# Mutating a minibinder against a DUF4140 domain-containing protein

The starting design is a 70-residue minibinder with a strand near its N-terminus, followed by helices. It has no reliably modelled position on its target, a DUF4140 domain-containing protein from Aurantimonas coralicida.

Target sequence: MTTKRIISLALLVFVAWATNAWADHLRIVFTRGEGSVSIVGPAPEFVARFPTEADALAAILAMDVPANAIDVEIVDKATIPTDHWFRNAWTRAVGGGPIDIDMAKARVIQAQKIEIARRLEIDLLRNEENKARLKGQTANADRHATDRTALEAMNFGAIAASITGAANPTALRAIWPAGLPPQDSR

Starting design: MPPPEFRYFEIYGGPPGYEASVKRYAAYVKSLKDPKDKKKVLKNLKKLLKDDDLTKKEYKEIIKEIKKRM

Here is the predicted structure of the unmutated complex.
Amino acid sequence: MTTKRIISLALLVFVAWATNAWADHLRIVFTRGEGSVSIVGPAPEFVARFPTEADALAAILAMDVPANAIDVEIVDKATIPTDHWFRNAWTRAVGGGPIDIDMAKARVIQAQKIEIARRLEIDLLRNEENKARLKGQTANADRHATDRTALEAMNFGAIAASITGAANPTALRAIWPAGLPPQDSR
Amino acid sequence: MPPPEFRYFEIYGGPPGYEASVKRYAAYVKSLKDPKDKKKVLKNLKKLLKDDDLTKKEYKEIIKEIKKRM
């Protein structure tokens, strides 16, 4: 009983603080001429100049969205994906609508991210191996060399097959070979 | 009417758009003369990160650009 009351009071205080943050609900979404998706949000200082957030967005739409923008919509920001891993593959249907992921582009992006991460990690491990050998730290140098050699021997055919077989963005992002640095480094 | 940097922020779904947003936001913060305004905008930038309107990498790059030649 007492613990539940304390938690309820903390939630009430947290909700009061979040009320000021909730004035930030709206975004303008549009498609650029080359097909990429852009999102425009109101600066909080600008929103404060208007009776409502919607009024601020209407002003921004009139002044700041490019004249050649395609399928312009004002949406709740909750409809915008929070995972930006495949943001460069974001797409929208002709006529507008929710942001989706072009799986063909996303597969290319995933393959590129793996290869970039692999090349960078191989370089890092080679440098760490060389430093360890110069210091006479043979065990450390051999560990770095083992890890580097495993990345150099990466089975590209198997990875490509997995990428091709991934049915959705969650499954595609999960394809992250052992030995690479964590994906959250983006 | 205030300049664009005081009106909106932009998130691009492509590489050119990403770089443009980072540079525009950094230029906006650098242009602020009142320390109170600068502090408020930096707080709002942290809010954008918390709300997933920015990635962690984008936030770090904006901060890095702001500190460049300050």

All structures and binding effects here are computed predictions, not experimental findings. Each round mutates the best design so far, called the parent, and is judged against it.

## Round 1: p.Asp52Asn

What follows from swapping an acid for an amide in the binder's second helix?

Result: Predicted binding is essentially unchanged. Asn52 touches target Thr82, but this brings no clear advantage, and the parent stays.

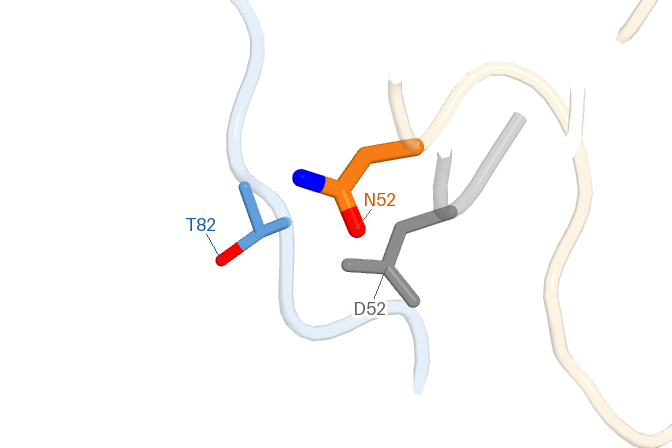
p.Asp52Asn near target Thr82, with the old side chain gray, the new one orange and target residues blue. Only one of the repeated predictions is pictured each time, with dashes for its possible hydrogen bonds; some don't hold up in repeat predictions, and the text doesn't count them.

## Round 2: p.Tyr8Arg

How does arginine fare in place of a tyrosine in the binder's strand?

Result: The variant is predicted to bind worse and is dropped. Neither design settles into a dependable pose, so contacts cannot explain the difference.

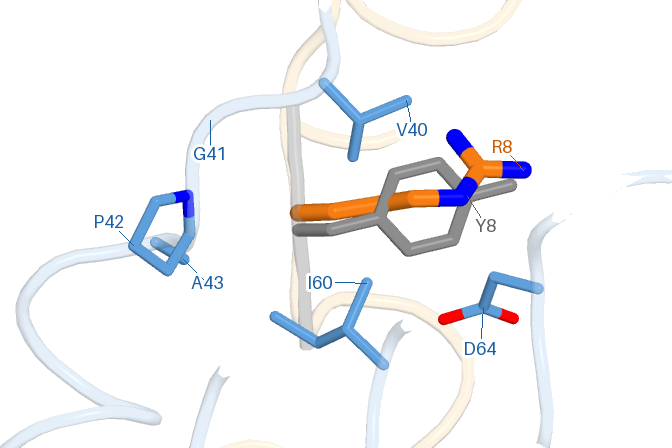
p.Tyr8Arg with target Val40, Ile60 and Asp64.

## Round 3: p.Phe6Ile and p.Tyr8His

What do smaller side chains do in the binder's strand and the preceding loop?

Result: The pair is predicted to stabilize the complex and is carried forward. A defined pose emerges, with Ile6 against target Ala43 and Glu45. His8 nestles among target Val40, Ile60 and Asp64, hydrogen bonding to the aspartate. A compact, polar ring plausibly suits this partly greasy, partly acidic patch, though neither mutation can be credited alone.

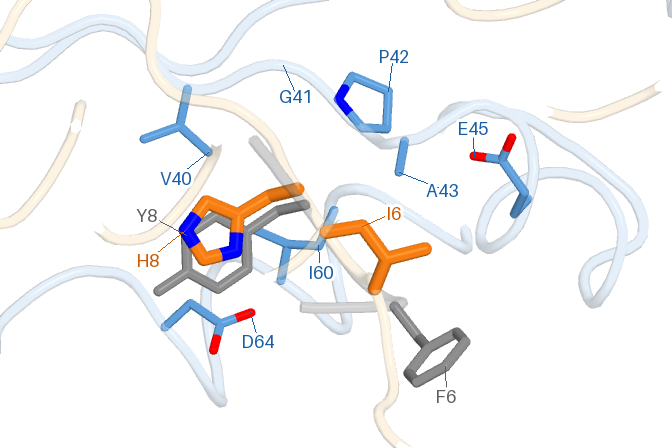
p.Phe6Ile and p.Tyr8His with target Val40, Ala43, Glu45, Ile60 and Asp64.

## Round 4: p.Glu10Asp and p.Tyr28His

What happens with a shorter acid in the strand and a smaller ring in the first helix?

Result: The predicted effect is strongly negative, so the parent stays. Its Glu10 forms a salt bridge with target Arg32 and a hydrogen bond to Ser38, while its Tyr28 rests on target Glu45. The variant has no dependable pose. Aspartate may lack the reach, but either mutation could be responsible.

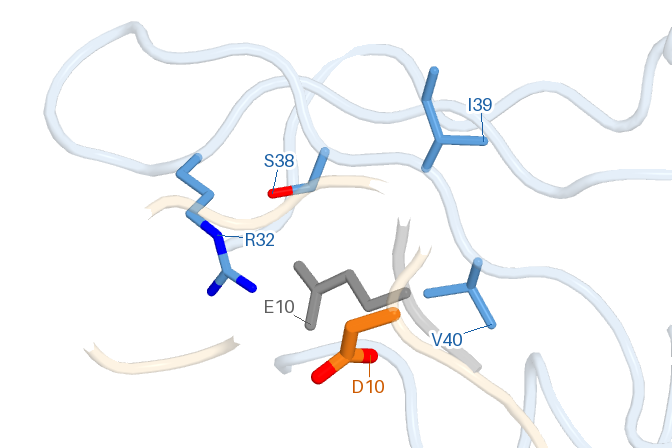
p.Glu10Asp with target Arg32 and Ser38.

## Round 5: p.Ile11Tyr

How does an aromatic ring fare at position 11 of the binder's strand?

Result: This variant is expected to be a weaker binder and is set aside. Ile11 lies against target Ile39, and their backbones hydrogen bond. With tyrosine the pose becomes uncertain, suggesting that this parent does not readily accommodate the ring.

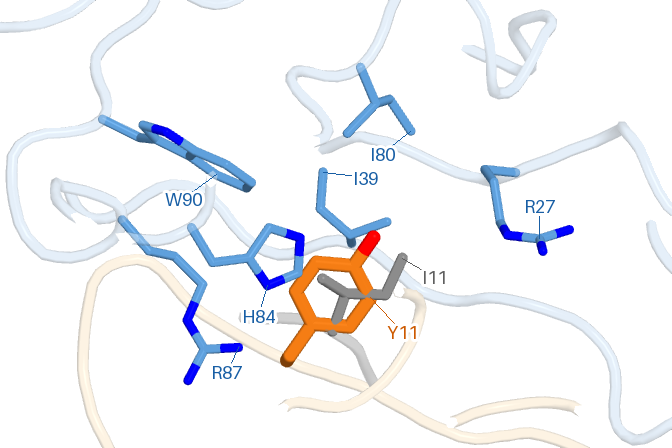
p.Ile11Tyr with target Ile39, His84 and Arg87.

## Round 6: p.Asp53Gln

What comes of neutralizing an acid in the loop after the second helix?

Result: The mutation is predicted to destabilize the complex severely and is discarded. Asp53 forms salt bridges with target Arg27 and Lys77. Glutamine cannot offer that charge pairing, which probably explains why the pose is lost.

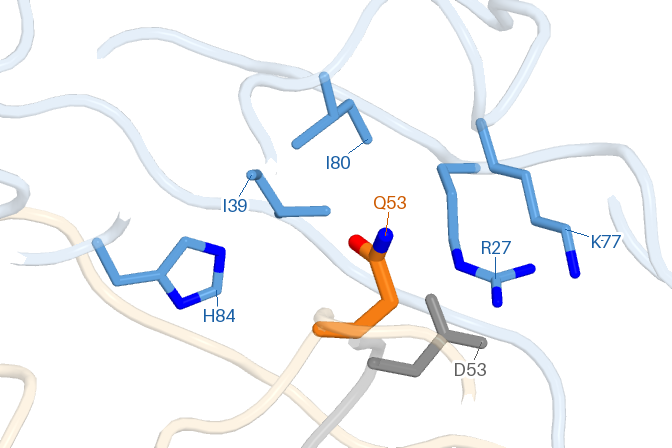
p.Asp53Gln with target Arg27 and Lys77.

## Round 7: p.Glu5Arg and p.Val41Ala

What if a charge in the N-terminal loop is reversed and a side chain in the second helix is trimmed?

Result: Binding is predicted to be worse, and the parent remains. Glu5 pairs with target Arg49, whereas Arg5, which would repel it, finds no lasting partner. Binder Val41 leans on target Glu45, which alanine only grazes. Binder Asp52 gains target Thr82, but Ile6 loses target Ala43 and Leu48 loses target Pro44. Either mutation may contribute.

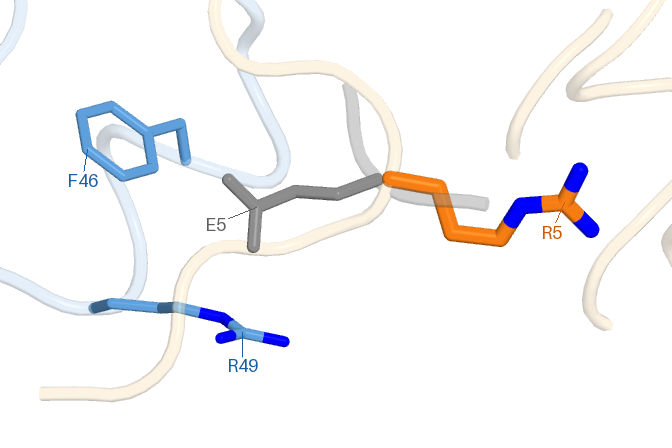
p.Glu5Arg with target Phe46 and Arg49.

## Round 8: p.Asn44Gly

What does removing a side chain from the second helix do?

Result: The predicted effect is negative, and the mutation is dropped. Binder Asn44 sits against target Pro44 and hydrogen bonds to Glu45. With glycine the pose is uncertain, perhaps because it lacks that side chain and also tends to loosen helices.

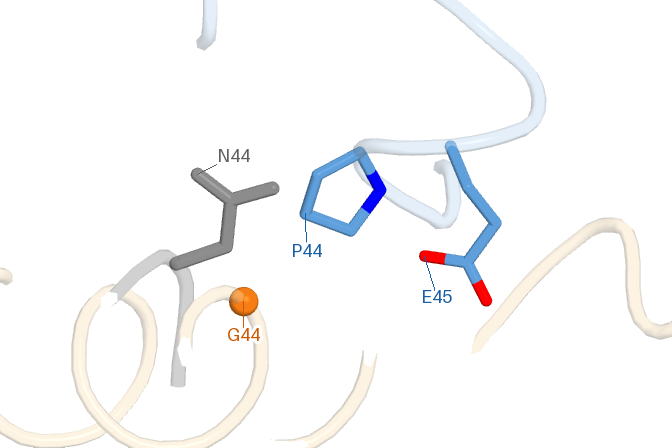
p.Asn44Gly with target Pro44 and Glu45.

## Round 9: p.Arg7Met and p.Leu49Gln

How do methionine just before the strand and glutamine in the second helix fare together?

Result: A much weaker binder is expected, so neither is kept. Arg7 lies along target Phe46 and Met63, forms a salt bridge with Asp64 and shares a backbone hydrogen bond with Ala43. The backbone of binder Leu49 bonds to target Arg186. The variant has no settled pose. Methionine's missing charge is a plausible cause, but the glutamine may matter too.

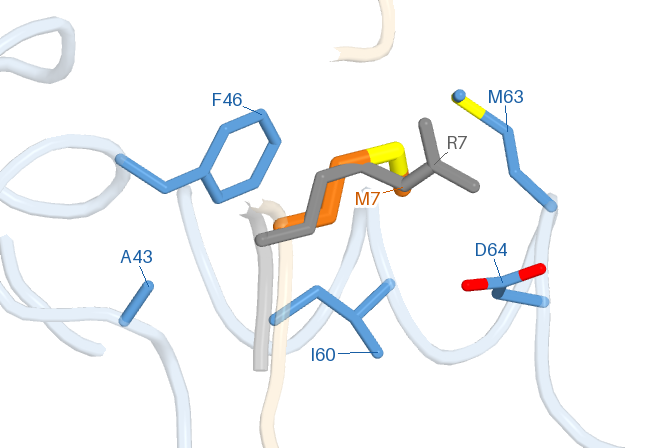
p.Arg7Met with target Ala43, Phe46, Met63 and Asp64.

## Round 10: p.Tyr25Trp

What does a larger ring do in the first helix?

Result: The design is predicted to bind worse and is not kept. Tyr25 only brushes target Ala43, Pro44 and Glu45, yet tryptophan leaves the pose unresolved. Such light contacts do not explain the loss.

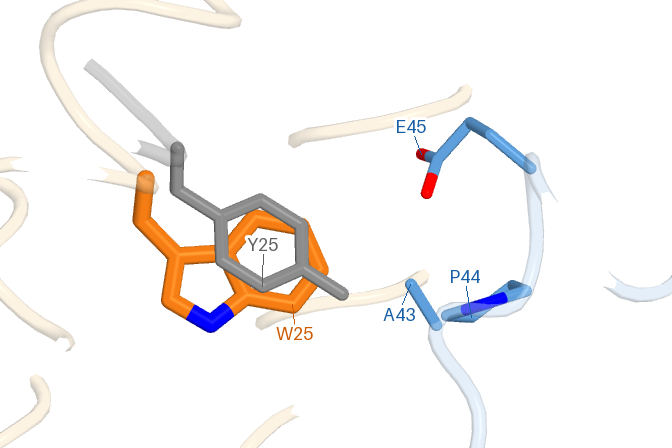
p.Tyr25Trp with target Ala43, Pro44 and Glu45.

## Round 11: p.Ile6Gln

How does a polar side chain fare at position 6 of the N-terminal loop?

Result: Glutamine is predicted to destabilize the complex, so isoleucine stays. Ile6 covers target Ala43 and Glu45, whereas the variant has no reliable placement. A nonpolar side chain probably suits the alanine's methyl group better.

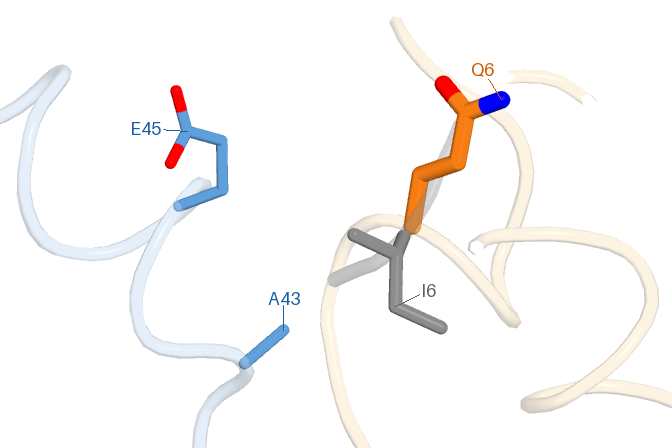
p.Ile6Gln with target Ala43 and Glu45.

## Round 12: p.Leu54Phe

What does an aromatic ring do in the loop after the second helix?

Result: The predicted effect is strongly positive, and this becomes the parent. Leu54 offers a backbone hydrogen bond to target Arg186; Phe54 instead presses against target His84, whose ring may favor an aromatic neighbor.

The wider interface shifts too. Binder Asp52 gains a salt bridge with target Arg27, the Asp51 backbone bonds to target Lys77, and Glu10 fits against target Ser38. Binder Ile6 loses contact with target Glu45, and Phe9 loses its packing against target Gly41 and Pro42.

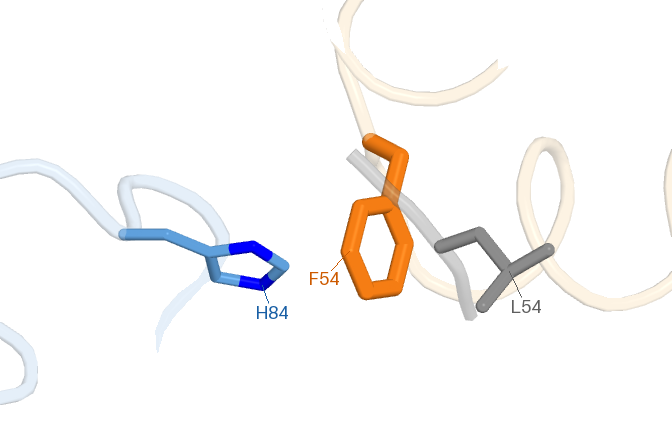
p.Leu54Phe with target His84, the old binder laid onto the new pose.

## Round 13: p.Tyr25Phe

What follows from removing a hydroxyl in the first helix?

Result: The variant is predicted to bind far worse and is discarded. Tyr25 skims target Ala43, Pro44 and Glu45, while Phe25 keeps no consistent contact. That hardly accounts for so large a loss. Both phenylalanine and tryptophan lack the hydroxyl, which might support the binder's own fold.

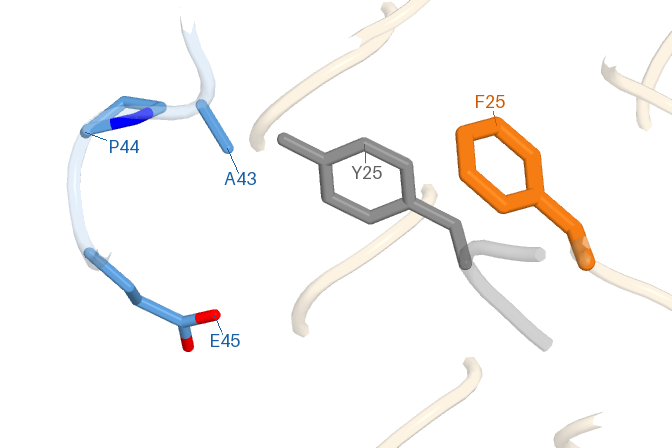
p.Tyr25Phe with target Ala43, Pro44 and Glu45.

## Round 14: p.Ile11Tyr

How does this strand mutation fare in a parent carrying Phe54?

Result: A stronger binder is expected, and Tyr11 is carried forward. It keeps the backbone hydrogen bond to target Ile39 and adds side-chain contact with Ile39, His84 and Arg87. Binder Asp52 gains packing against target Arg27, while Glu10 loses its packing against target Ser38.

The parent differs from that of round 5 only by p.Leu54Phe. The rearrangement around target His84 may therefore be what lets tyrosine fit.

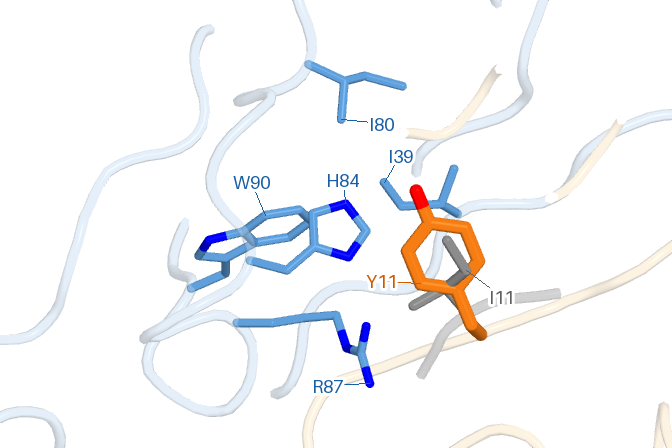
p.Ile11Tyr with target Ile39, His84 and Arg87.

## Round 15: p.Asp52Ile and p.Lys56Phe

What happens when charged residues in the second and third helices become hydrophobic?

Result: Together they are predicted to destabilize the complex, and the parent stands. Ile52 retains the backbone hydrogen bond to target His84 and now leans on that residue, but gives up the packing and salt bridge with Arg27. Phe56 reaches target Arg186, where Lys56 has no steady partner. Binder Tyr11 trades packing against target Ile39 for a hydrogen bond to Arg87, Leu48 gains target Gly41, and Thr55 loses target Arg186.

The lost salt bridge may matter, although the mutations are not separated. Neutralizing Asp52 makes little difference in round 1, where the parent has no defined pose.

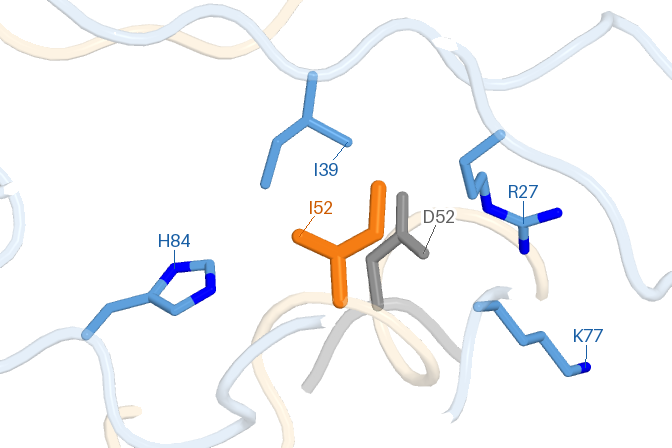
p.Asp52Ile with target Arg27 and His84.

## Round 16: p.Glu10Gln and p.Tyr11Arg

How do an amide and an arginine fare side by side in the strand?

Result: The predicted effect is negative, so neither is adopted. Gln10 keeps the contacts with target Ser38 and Val40 but loses the salt bridge to Arg32. Arg11 holds on to target Ile39 but loses His84 and Arg87, possibly repelled by the latter. Either loss could explain the outcome.

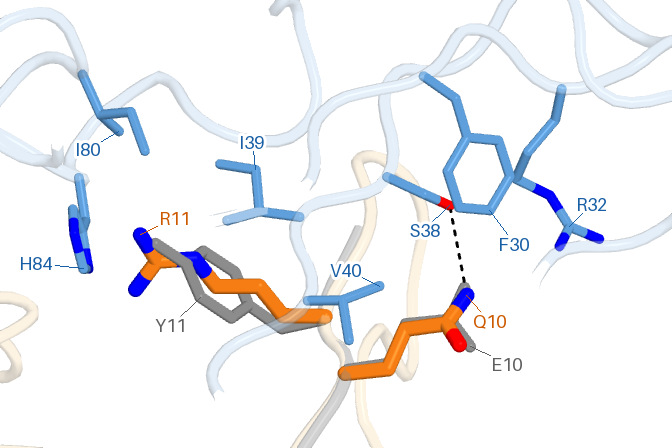
p.Glu10Gln and p.Tyr11Arg with target Arg32, Ser38, Ile39, Val40 and His84.

## The final design

The best design comes from round 14 and carries p.Phe6Ile, p.Tyr8His, p.Ile11Tyr and p.Leu54Phe. It is predicted to bind far better than the start, with a confidently modelled interface.

Final design: MPPPEIRHFEYYGGPPGYEASVKRYAAYVKSLKDPKDKKKVLKNLKKLLKDDDFTKKEYKEIIKEIKKRM

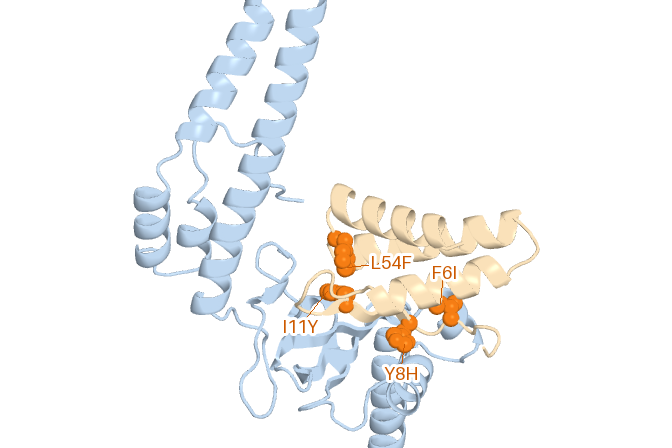
The final complex, with the target pale blue, the binder pale orange and side chains that differ from the start as orange spheres.

## What this target wants from a binder

The predictions favor pairing with the target's strand, with backbone hydrogen bonds from binder positions 7, 9 and 11 to target Ala43, Gly41 and Ile39. Along this stretch they favor nonpolar Ile6 over target Ala43, and His8 and Arg7 beside target Asp64. Around target His84 they favor aromatic rings: Phe54, and Tyr11 once Phe54 is present.

The target's basic residues are met by acids in the final model: binder Glu5 pairs with Arg49, Glu10 with Arg32, Asp51 with Lys77, Asp52 with Arg27 and Glu58 with Arg87. Binder Asp53, important in an earlier pose, now rests on target Thr82, while binder Val41 and Asn44 cover target Glu45.

The predictions argue against neutralizing Asp53, making position 6 polar, removing the Asn44 side chain, or replacing Tyr25 with another aromatic residue. They also discourage shortening, neutralizing or reversing the acids at positions 5, 10 and 52, although the evidence there comes from paired mutations.